Engineer: How does a small binder grip a helical surface that mixes alanines, leucines and a tryptophan with charged side chains? It has to cover the greasy parts while satisfying any polar groups it buries. Our target is an ABM domain-containing protein from the Terrabacteria group, possibly a single domain of it.

Target sequence: MIEFIWEVVVKKDGRGQFELAFGPGGAWSKLFAKCPGFRGTTLLRGTRDLQRYLVIDVWDSEGQREQSLAELETEYEKLQAALGAWTESIVELGVYRVLAEGTVRSRSFTQRSEKRAPPRRIR

The starting binder, an 89-residue miniprotein: SEEVKKAIQKLMTAMFSFLREMKDEGASEESQDALMDVIMAVLPWEDGDPEELDEMLSMIDAIDGLKDEHKEKIKEALRAYAEAMIAAQ

Structure prediction before any mutation:
């Protein structure tokens, strides 16, 4: 899997619209839903700068993304024009191959996996 | 065309703004999906065809969870977008 990572600084008045466009069921995800190899979008907002976001698009390959963008050029350009109304800046941070993913699943509300638990004598 | 770009930007911004307001006010998922369907219908629209315009205007009018004031603003922006596309031909 390949991740395309963008940093977006969003105008104060455009944050709600931007979050809808890239959130669950948003226009970006709907546009690419039928594209071969599209996996989804992860949207992150800064904890200290509430106008700063990371957008992470996940594809199976770069080639599938390139072909899909060429096929959807008209639609893509219109979404990009709308995005321009909400944003102060858009910067491509890079394209990354996913080598591994690790998750630690909490139990209920009080227990966590051994990997996240405080150290024990046996560790 | 710059006029076409301004018109589509204004239309899309209005639709997303009112979709956000519908969500914040607790409109049904069906009503929110109906406005999203209008957004998605506009994306491939290249020529301002009057029959497609009338269909989208009817879709907007049918959205129960969308305020009448907001319906009128979207319809005004949609007509302006159609006019801009036709004028650019």
């Amino acid at each position: 899997m390949i991740e395309f990572i963008w940093e977006v600084v969003v105008k104060k008045d455009g944050r709600g619209q931007f979050e809808l466009a890239f959130g669950p069921g948003g226009a970006w995800s709907k546009l690419f839903a039928k594209c071969p190899g599209f996996r989804g979008t992860t949207l992150l907002r800064g904890t200290r700068d509430l106008q700063r976001y990371l957008v992470i698009d996940v594809w199976d390959s770069e080639g599938q993304r390139e072909q899909s963008l060429a096929e959807l050029e008209t639609e893509y350009e219109k979404l990009q024009a709308a995005l321009g109304a909400w944003t102060e800046s858009i910067v491509e941070l890079g394209v990354y191959r996913v080598l591994a993913e690790g998750t630690v699943r909490s139990r209920s509300f009080t227990q966590r996996s051994e990997k996240r638990a405080p150290p024990r004598r046996i560790r | 065309s710059e006029e076409v770009k301004k018109a589509i930007q204004k239309l899309m911004t209005a639709m997303f703004s009112f979709l956000r307001e519908m969500k914040d006010e607790g409109a049904s998922e069906e009503s929110q999906d109906a406005l999203m369907d209008v957004i998605m219908a506009v994306l491939p629209w290249e020529d301002g065809d009057p029959e497609e315009l009338d269909e989208m205007l009817s879709m907007i009018d049918a959205i129960d969870g969308l305020k009448d004031e907001h319906k009128e603003k979207i319809k005004e922006a949609l007509r302006a977008y159609a006019e801009a596309m036709i004028a650019a031909q």

Analyst: All structures and outcomes here are computed, from predictions assessed at the interface, and none is measured. The binder's first helix lies across target Gln17, Leu20, Ala21, Ala82, Ala85 and Trp86. Its second helix and the following loop meet target Ala27, Lys30, Glu75, Lys78 and Leu79. Each trial is compared with the baseline, the best design so far.

Engineer: If p.Gln9Trp, in the binder's first helix, were the only difference from the baseline, would binding remain the same?

Analyst: No, it is predicted to decrease. Gln9 rests against target Ala85 and hydrogen-bonds to the backbone of Ala81. Tryptophan keeps the Ala85 contact but loses the bond, and its extra surface apparently does not compensate.

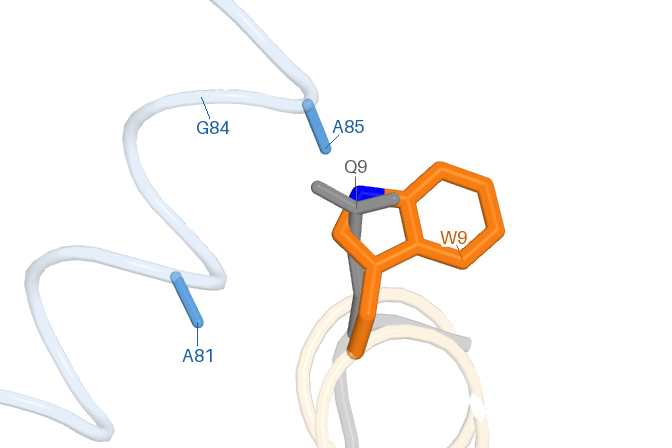
Binder p.Gln9Trp near target Ala81, Gly84 and Ala85, with the old side chain gray, the new one orange and target residues blue. Each close-up shows one of several predicted models, with close polar atoms joined by dashes; the discussion ignores those that don't recur across predictions.

Engineer: Does p.Leu43Arg, in the second helix, enhance binding?

Analyst: No, it sharply reduces predicted binding. Leu43 sits against target Glu75 and Leu79, while its backbone hydrogen-bonds to Lys78. The arginine variant cannot be placed reliably on the target, so its contacts are unknown. A long, charged side chain may be a poor fit beside Leu79 and Lys78.

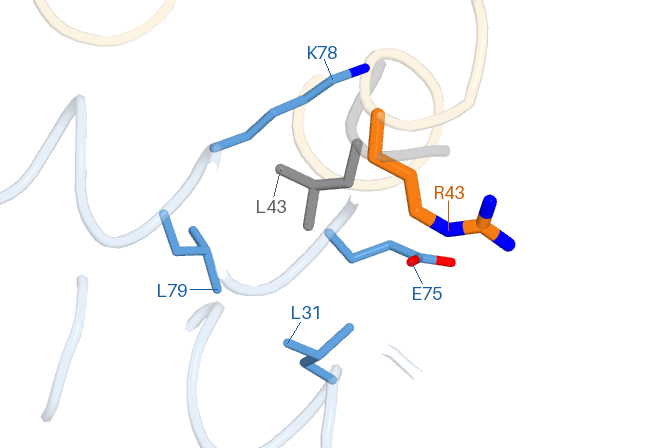
The p.Leu43Arg variant laid onto the earlier design's pose, with target Leu31, Glu75, Lys78 and Leu79.

Engineer: Is it correct to say that p.Phe16Trp, in the first helix, outperforms the baseline?

Analyst: Incorrect; it underperforms in the prediction. Phe16 nestles among target Gln17, Ala21, Ala27 and Trp86. Tryptophan keeps these neighbors and also reaches Leu79, so the contacts alone do not explain the decline. The larger ring may fit the space less comfortably.

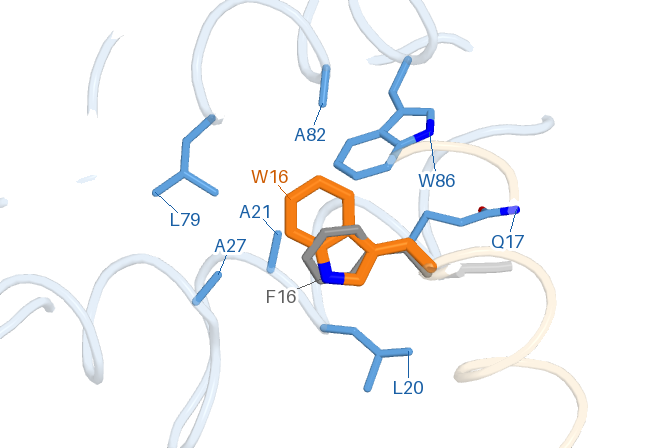
Binder p.Phe16Trp among target Gln17, Ala21, Ala27, Leu79 and Trp86.

Engineer: Compare p.Thr13Asn, also in the first helix, with the baseline: which binds more tightly?

Analyst: Neither; they look equivalent in the models. Thr13 only grazes target Ala85 and Trp86, and asparagine does likewise while brushing Ala82. Exchanging small polar residues at such a light contact seems to matter little.

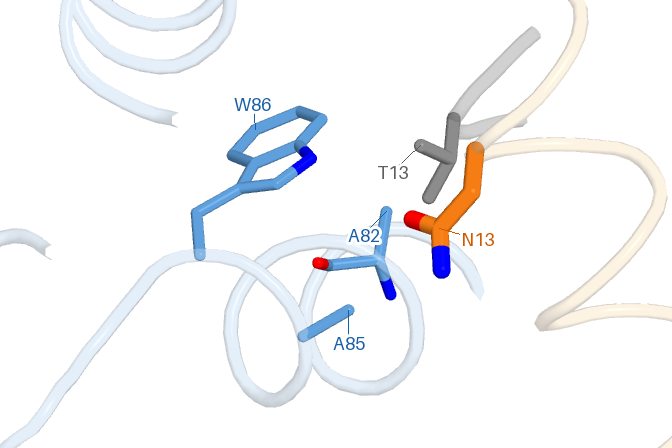
Binder p.Thr13Asn beside target Ala82, Ala85 and Trp86.

Engineer: With p.Arg20Gln as the only change, further along that helix, would binding stay the same?

Analyst: Yes, it is expected to stay about the same. Binder Arg20 lies against target Gly16 and Leu20; glutamine keeps both and adds Gln17. Either side chain offers methylene groups for packing, which suggests the positive charge is dispensable.

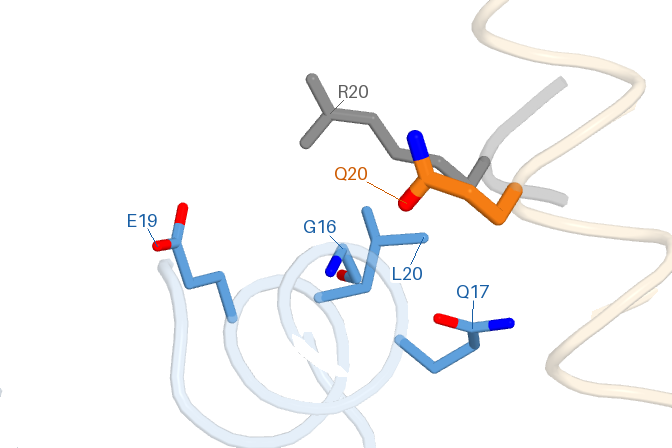
Binder p.Arg20Gln with target Gly16, Gln17, Glu19 and Leu20.

Engineer: Does p.Leu43Glu enhance binding?

Analyst: No, predicted binding falls steeply. Like leucine, glutamate touches target Glu75 and Leu79 and keeps the backbone bond to Lys78. The likely problem is chemical: a carboxylate now lies beside a hydrophobic leucine and another negative charge.

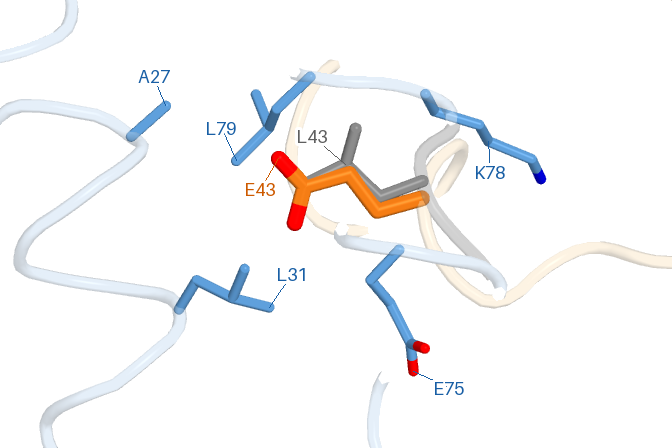
Binder p.Leu43Glu near target Leu31, Glu75, Lys78 and Leu79.

Engineer: Would it be correct to say that p.Met40Ala, in the second helix, beats the baseline?

Analyst: Incorrect; it is predicted to underperform by a wide margin. Met40 reaches target Ala27 and Lys30, whereas alanine makes no lasting contact. Removing the long, flexible nonpolar side chain probably leaves a gap at the interface.

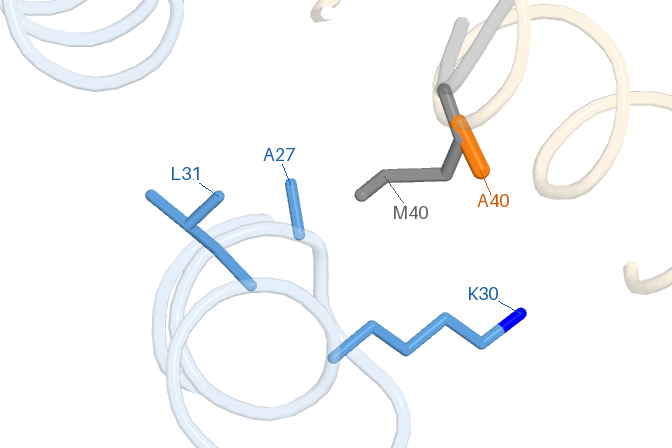
Binder p.Met40Ala opposite target Ala27, Lys30 and Leu31.

Engineer: Which binds more tightly, the baseline or p.Ser17Gly in the first helix?

Analyst: The p.Ser17Gly variant, according to the prediction, and it becomes the baseline. Serine and glycine both merely skim target Gln17. The gains appear nearby: binder Thr13 now hydrogen-bonds to target Trp86, and binder Phe16 also touches target Leu20. Glycine usually destabilizes a helix, but here dropping the side chain may let the helix settle more snugly against the target.

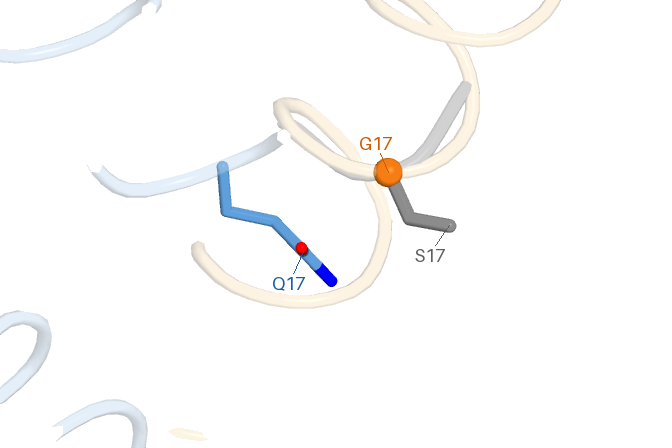
Binder p.Ser17Gly beside target Gln17.

Engineer: If p.Glu51Lys, in the third helix, were the only difference from this new baseline, would binding remain the same?

Analyst: Yes, the computed binding is essentially unchanged. Neither glutamate nor lysine holds a contact with the target from here, which is probably why reversing the charge has so little effect.

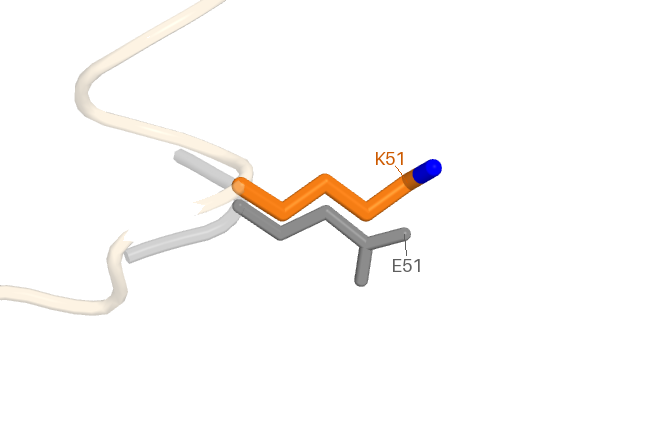
Binder p.Glu51Lys, with no target residue close enough to be drawn.

Engineer: Does p.Tyr81Trp, in the fourth helix, improve binding?

Analyst: No, predicted binding is about unaltered. Binder Tyr81 hydrogen-bonds to target Lys78, while tryptophan leans against that lysine instead. The bond from binder Val42's backbone to Lys78 also disappears. Packing by the broad ring may offset the lost polar contacts.

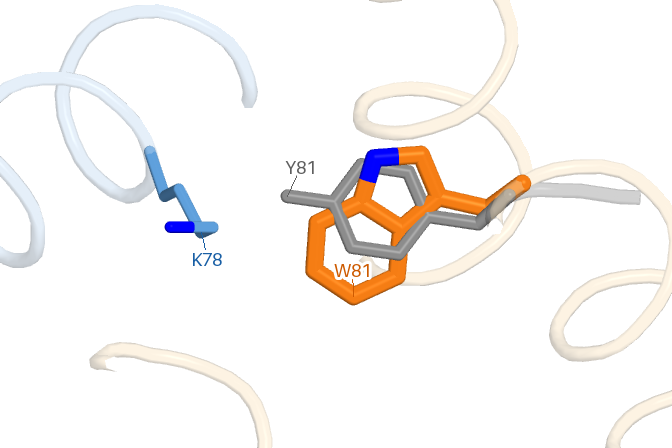
Binder p.Tyr81Trp next to target Lys78.

Engineer: Is it correct that p.Leu43Ala outperforms the baseline?

Analyst: Incorrect; it falls far short in the model. Alanine still touches target Glu75 and Leu79, but the backbone bond to Lys78 is gone. The first helix is affected too: binder Gln9 loses target Ala85, Met12 loses Ala82, and Thr13 loses its bond to Trp86, although Phe16 picks up Ala82. Leucine's bulk may help seat the whole binder, which a methyl group cannot do.

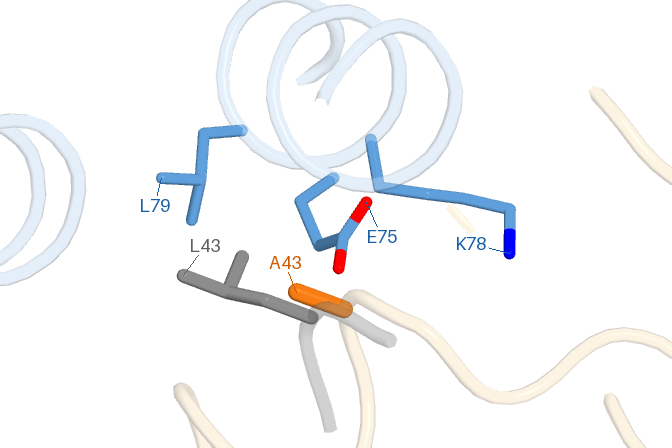
Binder p.Leu43Ala with target Glu75, Lys78 and Leu79.

Engineer: Compare p.Leu43Asn with the baseline: which holds the target more tightly?

Analyst: The baseline is predicted to, by a long way. The variant has no dependable modelled placement to set against leucine's contacts with target Glu75, Lys78 and Leu79. Asparagine is close to leucine in shape but polar, which suggests that this spot needs hydrophobicity as well as size.

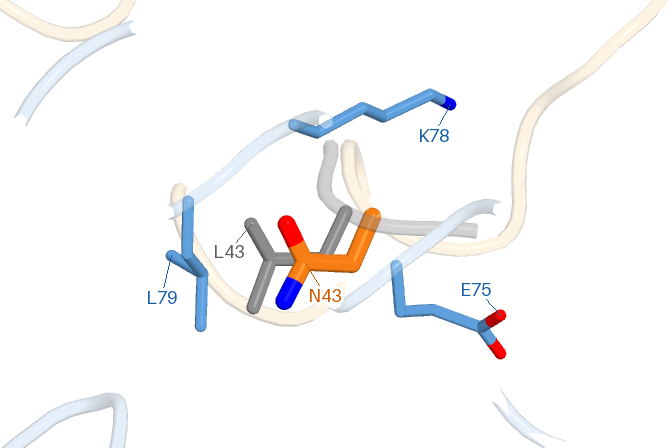
Binder p.Leu43Asn near target Glu75, Lys78 and Leu79.

Engineer: Suppose p.Leu43Glu is made on the baseline that now carries Gly17. Would binding remain the same?

Analyst: No, it is again predicted to drop heavily. Glutamate preserves leucine's contacts with target Glu75 and Leu79 and the backbone bond to Lys78, while binder Met40 loses touch with target Leu31. A similar result on both backgrounds supports the inference that the carboxylate is unwelcome.

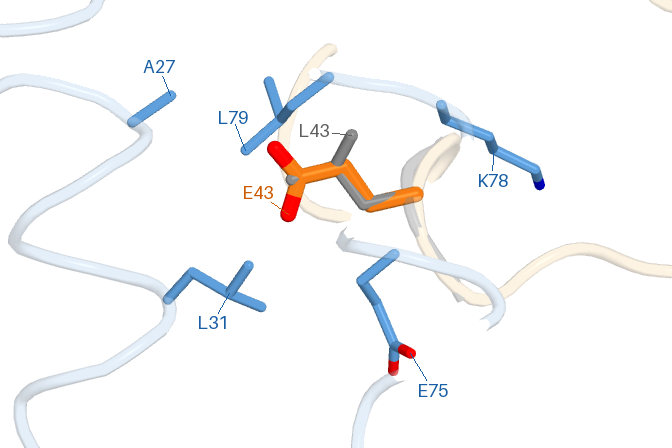
Binder p.Leu43Glu among target Ala27, Leu31, Glu75, Lys78 and Leu79.

Engineer: Does p.Gly17Asp, back in the first helix, enhance binding?

Analyst: No, it reduces predicted binding. Where glycine hardly meets target Gln17, aspartate hydrogen-bonds to it, and binder Arg20 gains contact with it too. However, binder Gln9 loses its packing against target Ala81, Met12 loses Ala82, and Thr13 loses its bond to Trp86. As with serine, a side chain here may keep the helix from its best seating, at a cost the new bond does not repay.

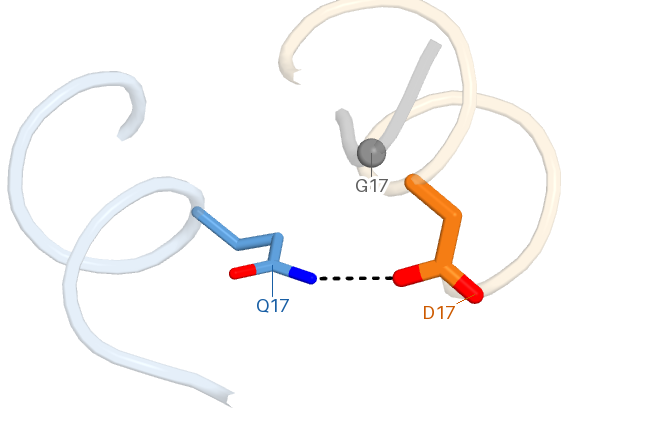
Binder p.Gly17Asp beside target Gln17.

Engineer: Is it correct to say that p.Phe16Ile does better than the baseline?

Analyst: Incorrect; its predicted binding is far weaker. Phe16 spans target Gln17, Leu20, Ala21, Ala27 and Trp86, but isoleucine keeps only Trp86. Binder Thr13 trades its hydrogen bond for packing against target Ala82 and Trp86, and Leu43 gains packing against Lys78, while Gln9 loses Ala85 and Met12 loses Ala82. Isoleucine seems too short and tryptophan too bulky for a space that suits a phenyl ring.

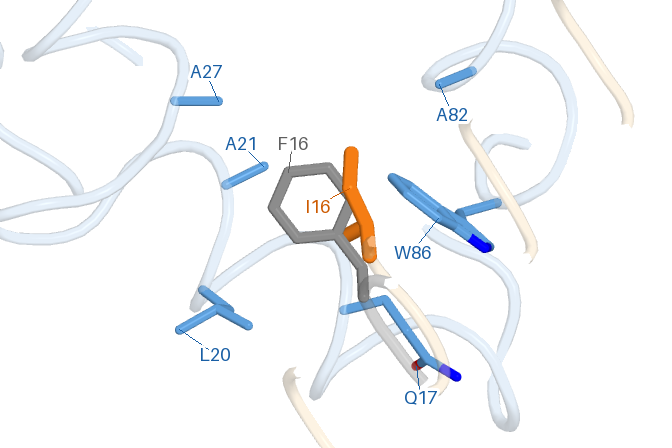
Binder p.Phe16Ile among target Gln17, Leu20, Ala21, Ala27 and Trp86.

Engineer: Compare p.Lys23Ile, late in the first helix, with the baseline: which binds more tightly?

Analyst: The p.Lys23Ile variant is predicted to, and it becomes the baseline. Both side chains lie against target Leu20. A branched hydrocarbon plausibly covers that leucine better than a flexible chain with a charged tip.

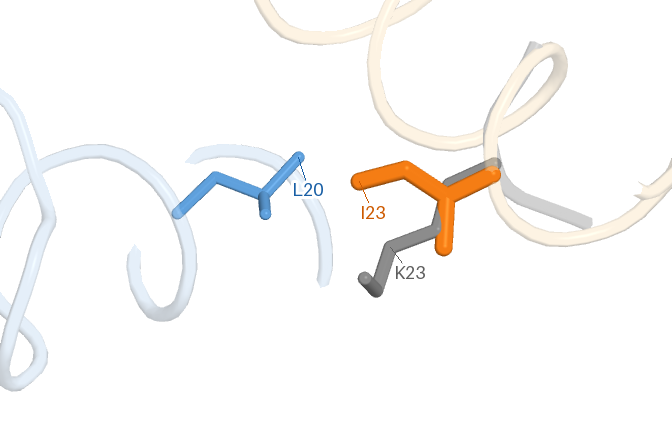
Binder p.Lys23Ile against target Leu20.

Engineer: Which design comes out best overall?

Analyst: The one carrying p.Ser17Gly and p.Lys23Ile. It is predicted to bind far better than the starting design, and its interface is modelled with confidence.

Final sequence: SEEVKKAIQKLMTAMFGFLREMIDEGASEESQDALMDVIMAVLPWEDGDPEELDEMLSMIDAIDGLKDEHKEKIKEALRAYAEAMIAAQ

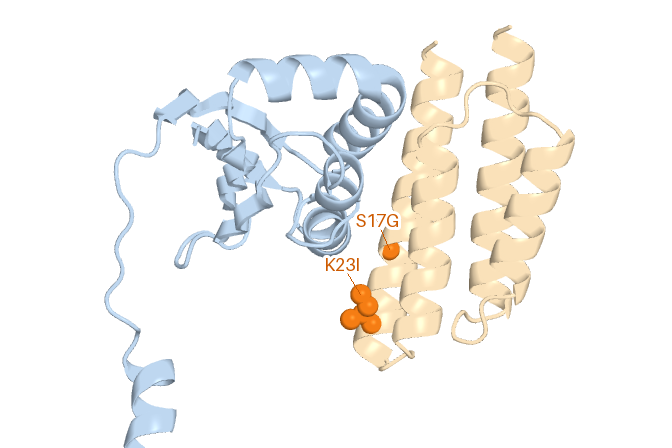
The whole final complex, with the target pale blue, the binder pale orange and the side chains that differ from the start as orange spheres.

Engineer: So what does this target want from a binder?

Analyst: The predictions favor well-fitted nonpolar side chains at the main contacts: binder Phe16 between target Ala21, Ala27 and Trp86, Met40 against Ala27, Lys30 and Leu31, and Leu43 against Glu75 and Leu79. They also favor isoleucine at binder position 23, covering target Leu20, and glycine at position 17.

Hydrogen bonds complete the modelled interface, from binder Gln9 to the backbone of target Ala81, from Thr13 to Trp86, and from Tyr81 and the backbone around Leu43 to Lys78. Binder positions 13, 20, 51 and 81 tolerate the mutations tried, though position 13 is tested only before its bond appears.

The predictions argue against charged, polar or tiny residues at binder position 43, alanine at 40, tryptophan or isoleucine at 16, tryptophan at 9 and aspartate at 17. An added contact seems worthwhile only when the surrounding fit survives.